Client: The target is the LysM domain-containing protein from Secundilactobacillus kimchicus: MKMSKQTLLKQTGTAFLNEVEVPVAAYKVADGDSLYGLWIKFRSQTTVGAIMTVNKLTTSELQPGKSLKIPLVL

The starting minibinder is: SLEDEEDYDEDDLKKILKALEKIGEIPTAKGFVEFIRELKKEKGIKSIATVRLIFRGIFGPYNKNISKKEYKEKLKEIEEIVENN

Predicted starting complex, target first:
């Protein structure tokens, strides 16, 4: 039986999410990444709302080459 | 054993996410309801589970910009949109 693959991130640090300290993984944004695409890729570990809040995002725009904190909250 | 993504529809997922990426802005919950309404008419969204998955992913825990009351209200609205054909 072939298993569906889901990428799992490993904790690299912590950050504050709504004044609560949570584990995060640092993720380097690649060309072609989108906020929703990254959420789906790591959906067992995070939500769009958590990513936006930890990184103080107001739009879905991501900057390739920049580090994005992925809160590991699920 | 439980699986968190039972009954979601991959075609609906792709349609919704692709359309969201084209918009660029993060919708409000009210805006998302209207977005699903229009997308259902244009592309034929059929999976309540998929729409619920995406709604929870955007507006679920840790989103400061939605009250619990608004969350429940808008989730019910989009479920009704998808359910009613």
């Amino acid at each position: 039986m072939k298993m569906s693959k889901q990428t799992l991130l490993k904790q690299t640090g912590t950050a504050f999410l709504n004044e609560v300290e949570v584990p995060v993984a640092a993720y380097k944004v690649a060309d072609g990444d989108s906020l929703y695409g990254l959420w789906i890729k790591f959906r067992s570990q995070t939500t769009v709302g958590a990513i936006m809040t930890v990184n103080k995002l107001t739009t879905s725009e991501l900057q390739p080459g920049k580090s994005l904190k992925i809160p590991l909250v699920l | 054993s439980l699986e968190d993504e039972e009954d979601y529809d991959e075609d609906d997922l792709k349609k919704i996410l692709k359309a969201l990426e084209k918009i660029g802005e993060i919708p409000t919950a009210k805006g998302f309801v209207e977005f699903i309404r229009e997308l259902k008419k244009e592309k034929g969204i059929k999976s309540i589970a998929t729409v619920r998955l995406i709604f929870r992913g955007i507006f679920g825990p840790y989103n400061k910009n939605i009250s619990k009351k608004e969350y429940k209200e808008k989730l019910k609205e989009i479920e009704e949109i998808v359910e009613n054909n």

Consultant: All structures and binding effects here are computed estimates that only experiments could confirm.

Client: What does K40->A do in the binder's second helix?

Consultant: K40 has no lasting contact with the target, and the candidate ranks level with the start. Alanine makes none either, so this side chain probably matters little to the interface.

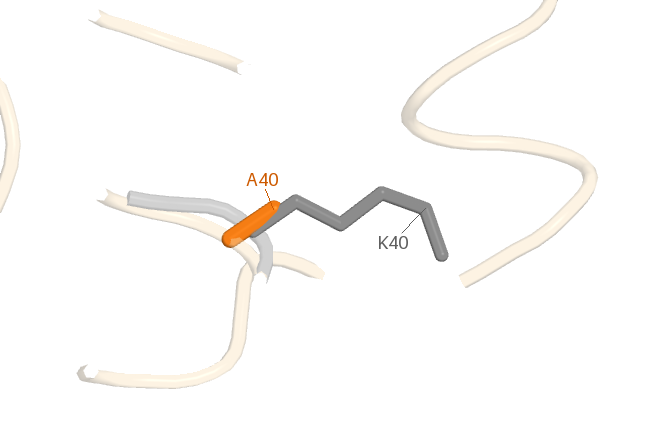
K40->A is shown with the old side chain gray and the new one orange; target residues, blue in other close-ups, are too distant to appear. The close-ups each come from a single predicted structure, whose polar contacts are dashed; only those that persist from model to model count as bonds in the text.

Client: And P27->T, in the loop after the first helix?

Consultant: P27 only grazes target Y36. This candidate ranks lower. Threonine finds no stable partner, binder I26 loses target S60, and binder K64 loses target N18. Proline's rigid ring may hold the loop in a useful shape.

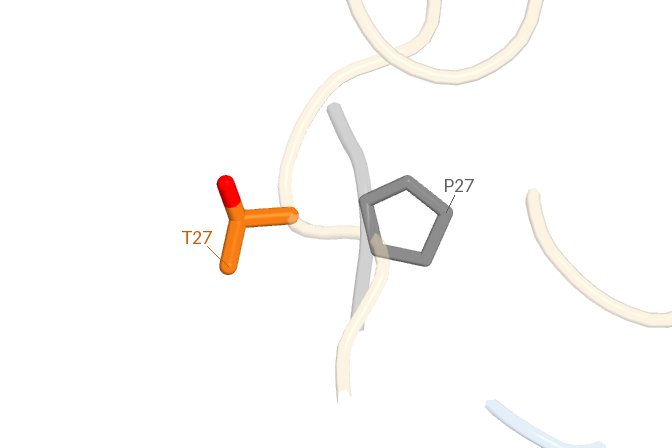
P27->T is shown with the old binder overlaid on the new pose and no target residue near enough to draw.

Client: How about E21->F in the first helix?

Consultant: E21 hydrogen-bonds to target S34 and rests against S34 and Y36. The result is a poorer predicted binder. It has no reliable modelled pose, so its contacts are unknown, but phenylalanine cannot supply that hydrogen bond, a plausible cost.

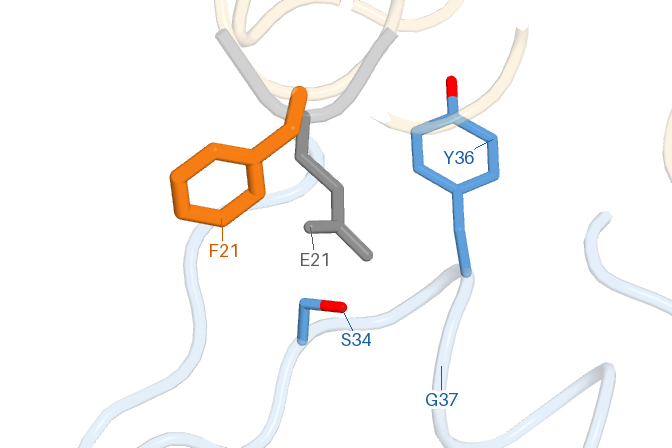
E21->F is shown with target S34, Y36 and G37.

Client: What comes of K64->Y, in the loop after the third helix?

Consultant: K64 lies against target N18. The ranking hardly moves. Tyrosine lies against N18 too, and its ring apparently adds nothing.

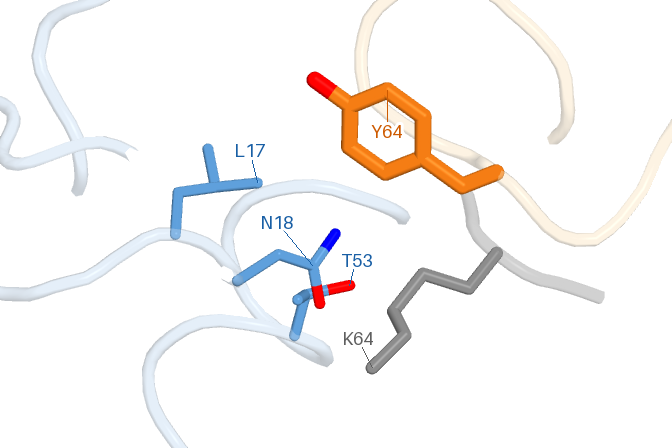
K64->Y is shown with target L17, N18 and T53.

Client: Does R56->K in the third helix matter?

Consultant: R56 has no consistent partner on the target, and the candidate ranks about the same. Lysine keeps the positive charge and likewise stays unengaged.

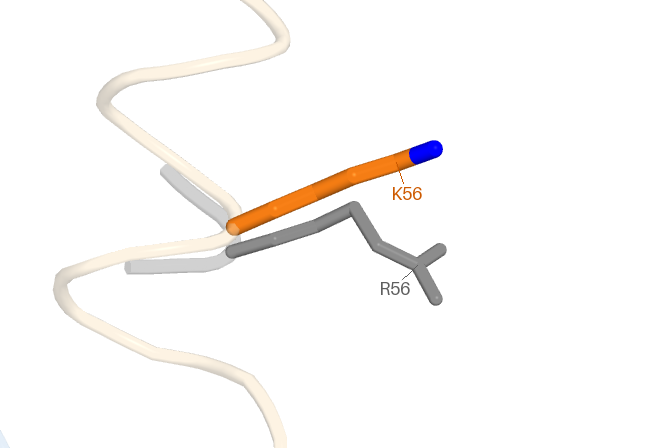
R56->K is shown with no target residue within drawing range.

Client: What about E5->D, near the binder's amino terminus?

Consultant: E5, in a loop, just brushes target R43. Predicted binding is essentially unchanged. The shorter aspartate keeps both the charge and the faint contact, which seems peripheral.

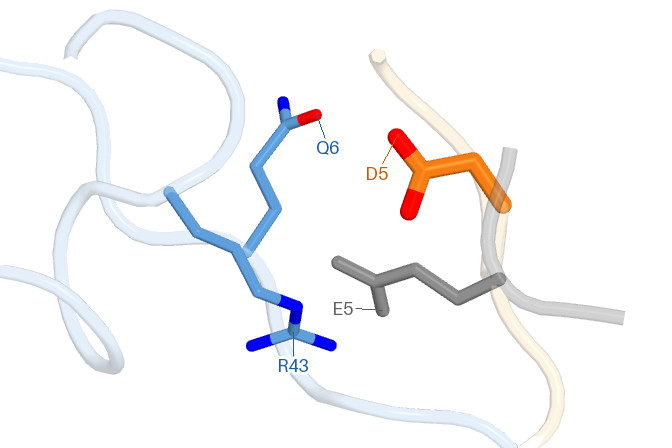
E5->D is shown with target Q6 and R43.

Client: And P61->L, in the loop following the third helix?

Consultant: P61 makes glancing contact with target T47. This one ranks alongside the incumbent, still the starting design. Leucine's backbone hydrogen-bonds to T47, so an added bond need not mean a better design.

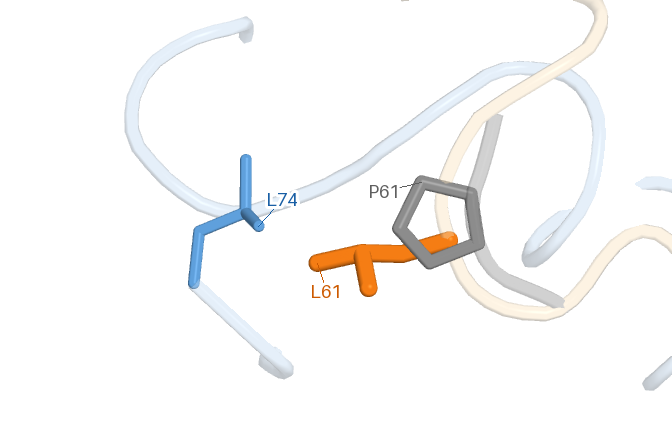
P61->L is shown with target L74.

Client: How does L17->Y fare in the binder's first helix?

Consultant: Binder L17 nestles against target Y36 and I40. The substitution ranks lower. Tyrosine reaches the same residues, so the contacts don't explain the drop; its bulk or polar hydroxyl may suit this hydrophobic spot less well.

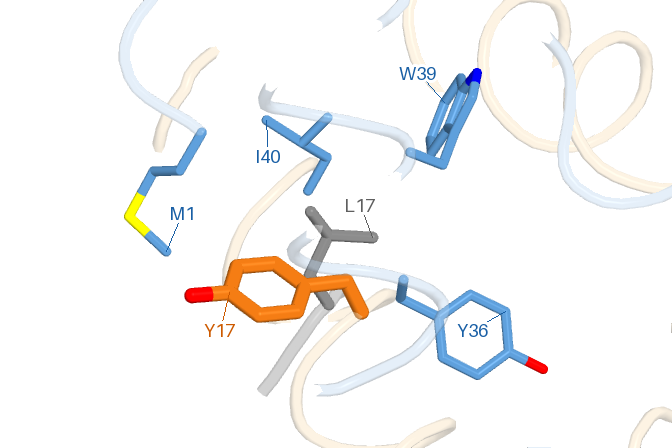
Binder L17->Y is shown with target M1, Y36, W39 and I40.

Client: What happens with I54->F in the third helix?

Consultant: I54 leans on target W39. The candidate ranks higher and becomes the incumbent. Phenylalanine meets both W39 and I40 of the target, and its broad ring probably covers that hydrophobic surface better.

Other contacts rearrange. Binder E25 gains a backbone hydrogen bond to target Y36, while binder L53 and P61 meet target R43 and T47, respectively. Binder L13 and L17 leave target I40, and binder G24 loses its backbone-to-backbone bond with target S60.

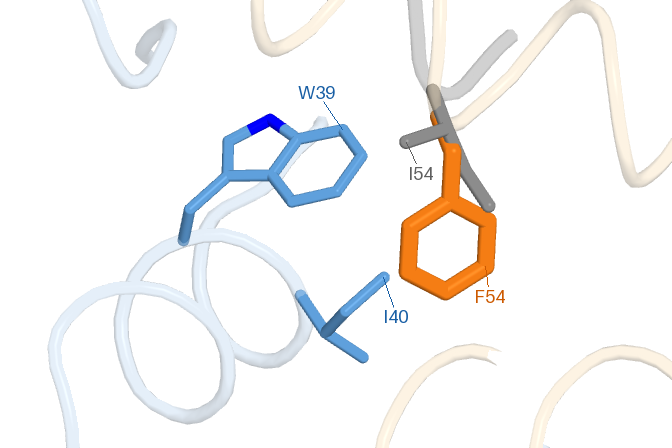
I54->F is shown with target W39 and I40.

Client: With F54 in place, what does I58->V do in the same helix?

Consultant: I58 sits against target Y36. Valine makes a poorer predicted binder. It still touches Y36, so no lost partner accounts for this, though being a carbon smaller it may fill the space less snugly.

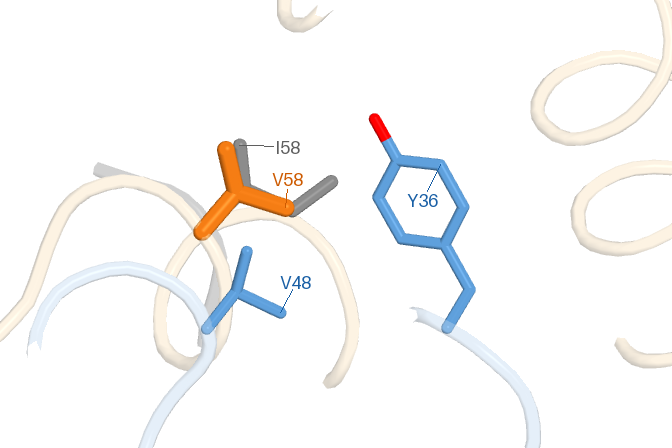
I58->V is shown with target Y36 and V48.

Client: What about G24->K, in the loop after the first helix?

Consultant: G24 hydrogen-bonds through its backbone to target S60. This ranks higher, so K24 joins F54 in the incumbent. Lysine keeps that bond, restores the backbone-to-backbone bond with S60, and lies along target E61, forming a salt bridge. Binder I23 gains a backbone bond to S60, while binder E25 loses its bond to target Y36. Charge pairing and a better seated loop may both help.

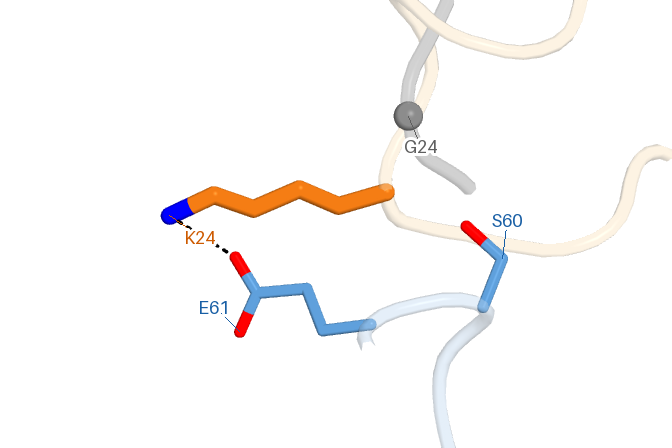
G24->K is shown with target S60 and E61.

Client: And G57->I in the third helix?

Consultant: G57 shares a backbone-to-backbone hydrogen bond with target V48. The candidate ranks far lower. Isoleucine presses on target W39 and V48 and bonds to the backbones of V48 and G49, but the binder shifts position. Binder I26 loses target Y36, F54 loses target I40, and P61 loses its bond to target T47, while binder L17 picks up target I40 and I26 reaches target T59. A bulky, branched side chain probably crowds this close approach.

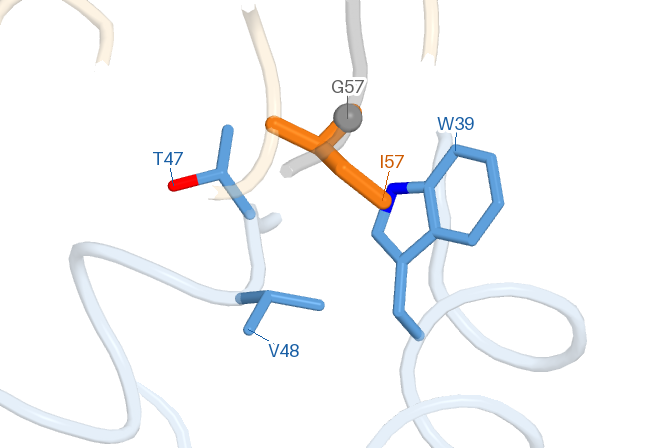
G57->I is shown with target W39, T47 and V48.

Client: How does the loop substitution K64->S compare?

Consultant: In the incumbent, K64 hydrogen-bonds to target N18. There is no real change in rank. Serine has no persistent target contact, suggesting that bond is dispensable.

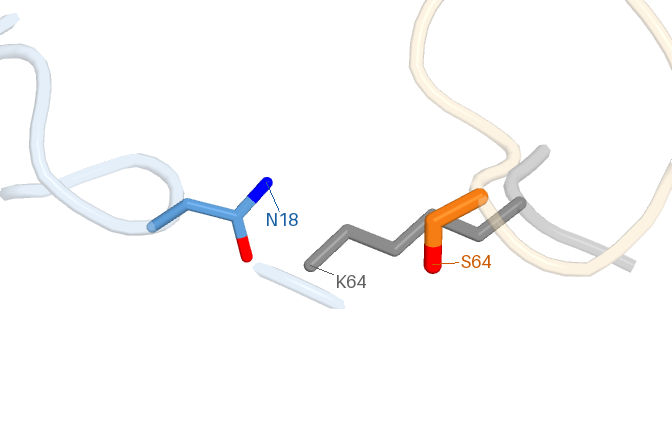
K64->S is shown with target N18.

Client: What does G57->S do?

Consultant: Again the starting point is glycine's backbone bond with target V48. Serine gives a better predicted binder and is carried forward with K24 and F54. It touches and hydrogen-bonds to target W39, makes backbone-to-backbone bonds with target V48 and G49, and adds a side-chain bond to V48's backbone. Binder L13 regains target I40, and binder I26 trades target Y36 for L35 and T59. Binder F54 loses target I40, and P61 its bond to target T47.

Isoleucine also gains the G49 bond and suffers those losses, so the likely difference is serine's small size and hydrogen-bonding hydroxyl.

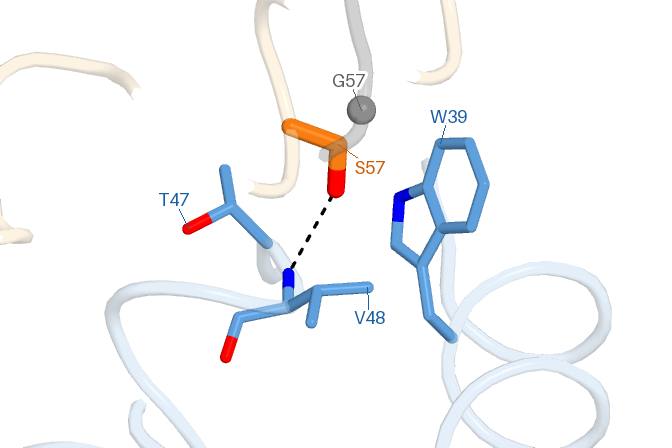
G57->S is shown with target W39, T47 and V48.

Client: And K64->R on this incumbent?

Consultant: Here K64 rests on target N18. The two designs rank about equally, so lysine stays. Arginine keeps that contact and adds a salt bridge to target E19, perhaps too exposed to water to contribute much.

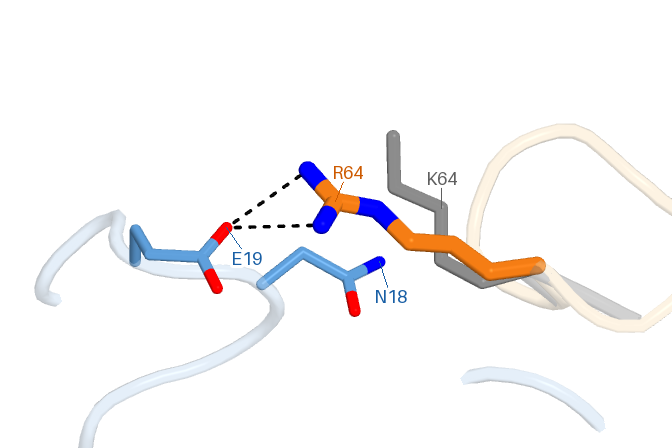
K64->R is shown with target N18 and E19.

Client: What of K14->Q in the first helix?

Consultant: K14 makes no sustained target contact, and the ranking holds steady. Glutamine makes none either, so the charge here appears unimportant.

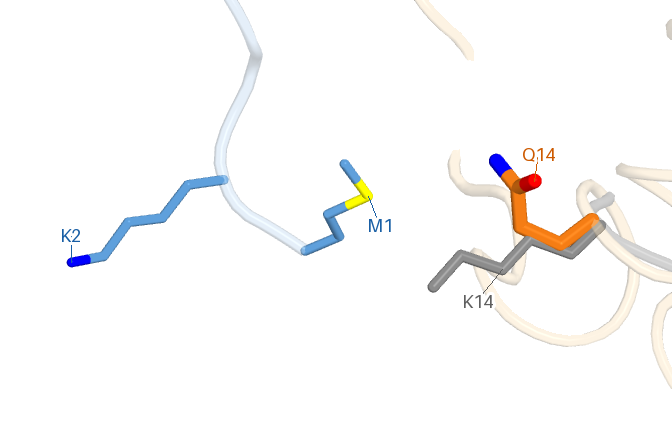
K14->Q is shown with target M1 and K2.

Client: How does F54->R fare in the third helix?

Consultant: F54 now lies against target W39. The candidate is a far poorer predicted binder. No dependable pose emerges, so there are no new contacts to describe. Since isoleucine and phenylalanine both sit here, a charged group probably mismatches this hydrophobic patch.

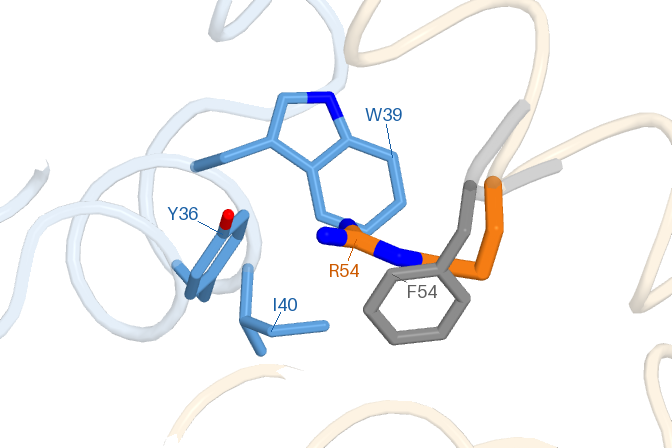
F54->R is shown with target Y36, W39 and I40.

Client: And the loop substitution P27->A?

Consultant: P27 still only skims target Y36. Alanine ranks lower. It has no regular target contact, and neighbouring binder I26 loses target L35, M52 and T59. Threonine also disturbs I26, which supports the inference that proline positions its neighbour.

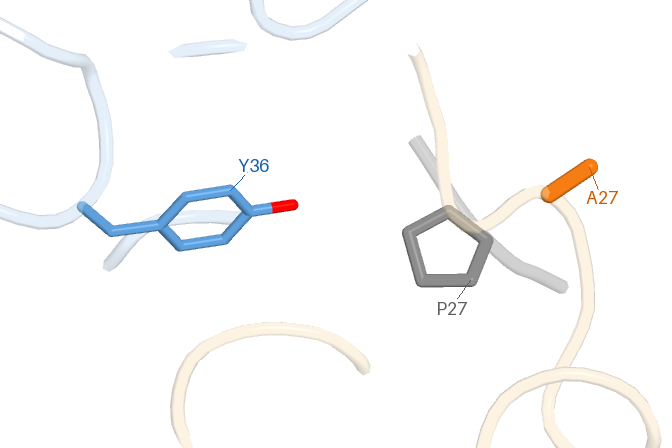
P27->A is shown with target Y36.

Client: Which design is best overall?

Consultant: The incumbent carrying G24->K, I54->F and G57->S ranks far higher than the start, with a confidently predicted interface. Its sequence is: SLEDEEDYDEDDLKKILKALEKIKEIPTAKGFVEFIRELKKEKGIKSIATVRLFFRSIFGPYNKNISKKEYKEKLKEIEEIVENN

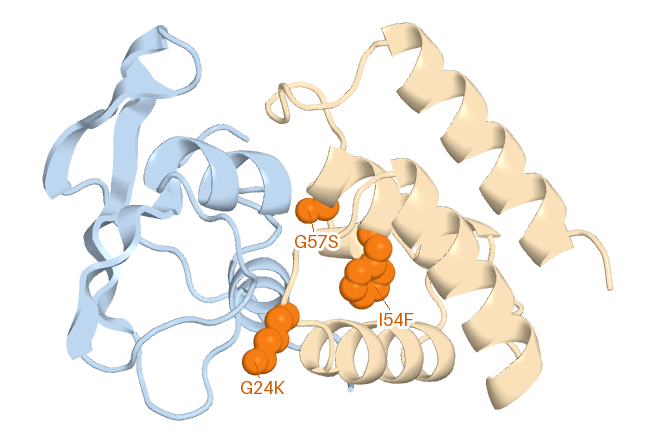
The whole final complex is shown with the target pale blue, the binder pale orange, and the side chains changed by G24->K, I54->F and G57->S as orange spheres.

Client: So what does this target want from a binder?

Consultant: The predictions favor hydrophobic cover for the target helix bearing Y36, W39 and I40. Binder L17, L20 and I58 meet Y36, L53 and F54 meet W39, and L13 meets I40. Among the residues tried, phenylalanine is preferred at binder position 54, leucine at 17 and isoleucine at 58. Position 57 favors a small hydrogen-bonding side chain, serine, between target W39 and the V48 backbone.

Around that core, they favor binder E21 bonding to target S34, and lysine at 24 beside target S60 and E61, although its salt bridge does not persist in the final model. Binder P27 seems to hold I26 against target L35, M52 and the loop around T59. Binder Y62 covers target L17, A50 and V73, but no substitution tests it.

The predictions argue against arginine at binder position 54, branched bulk at 57, tyrosine at 17, phenylalanine at 21, shortening I58 or replacing P27. The substitutions tried at binder positions 5, 14, 40, 56, 61 and 64 leave predicted binding about the same, even when they add a hydrogen bond or salt bridge.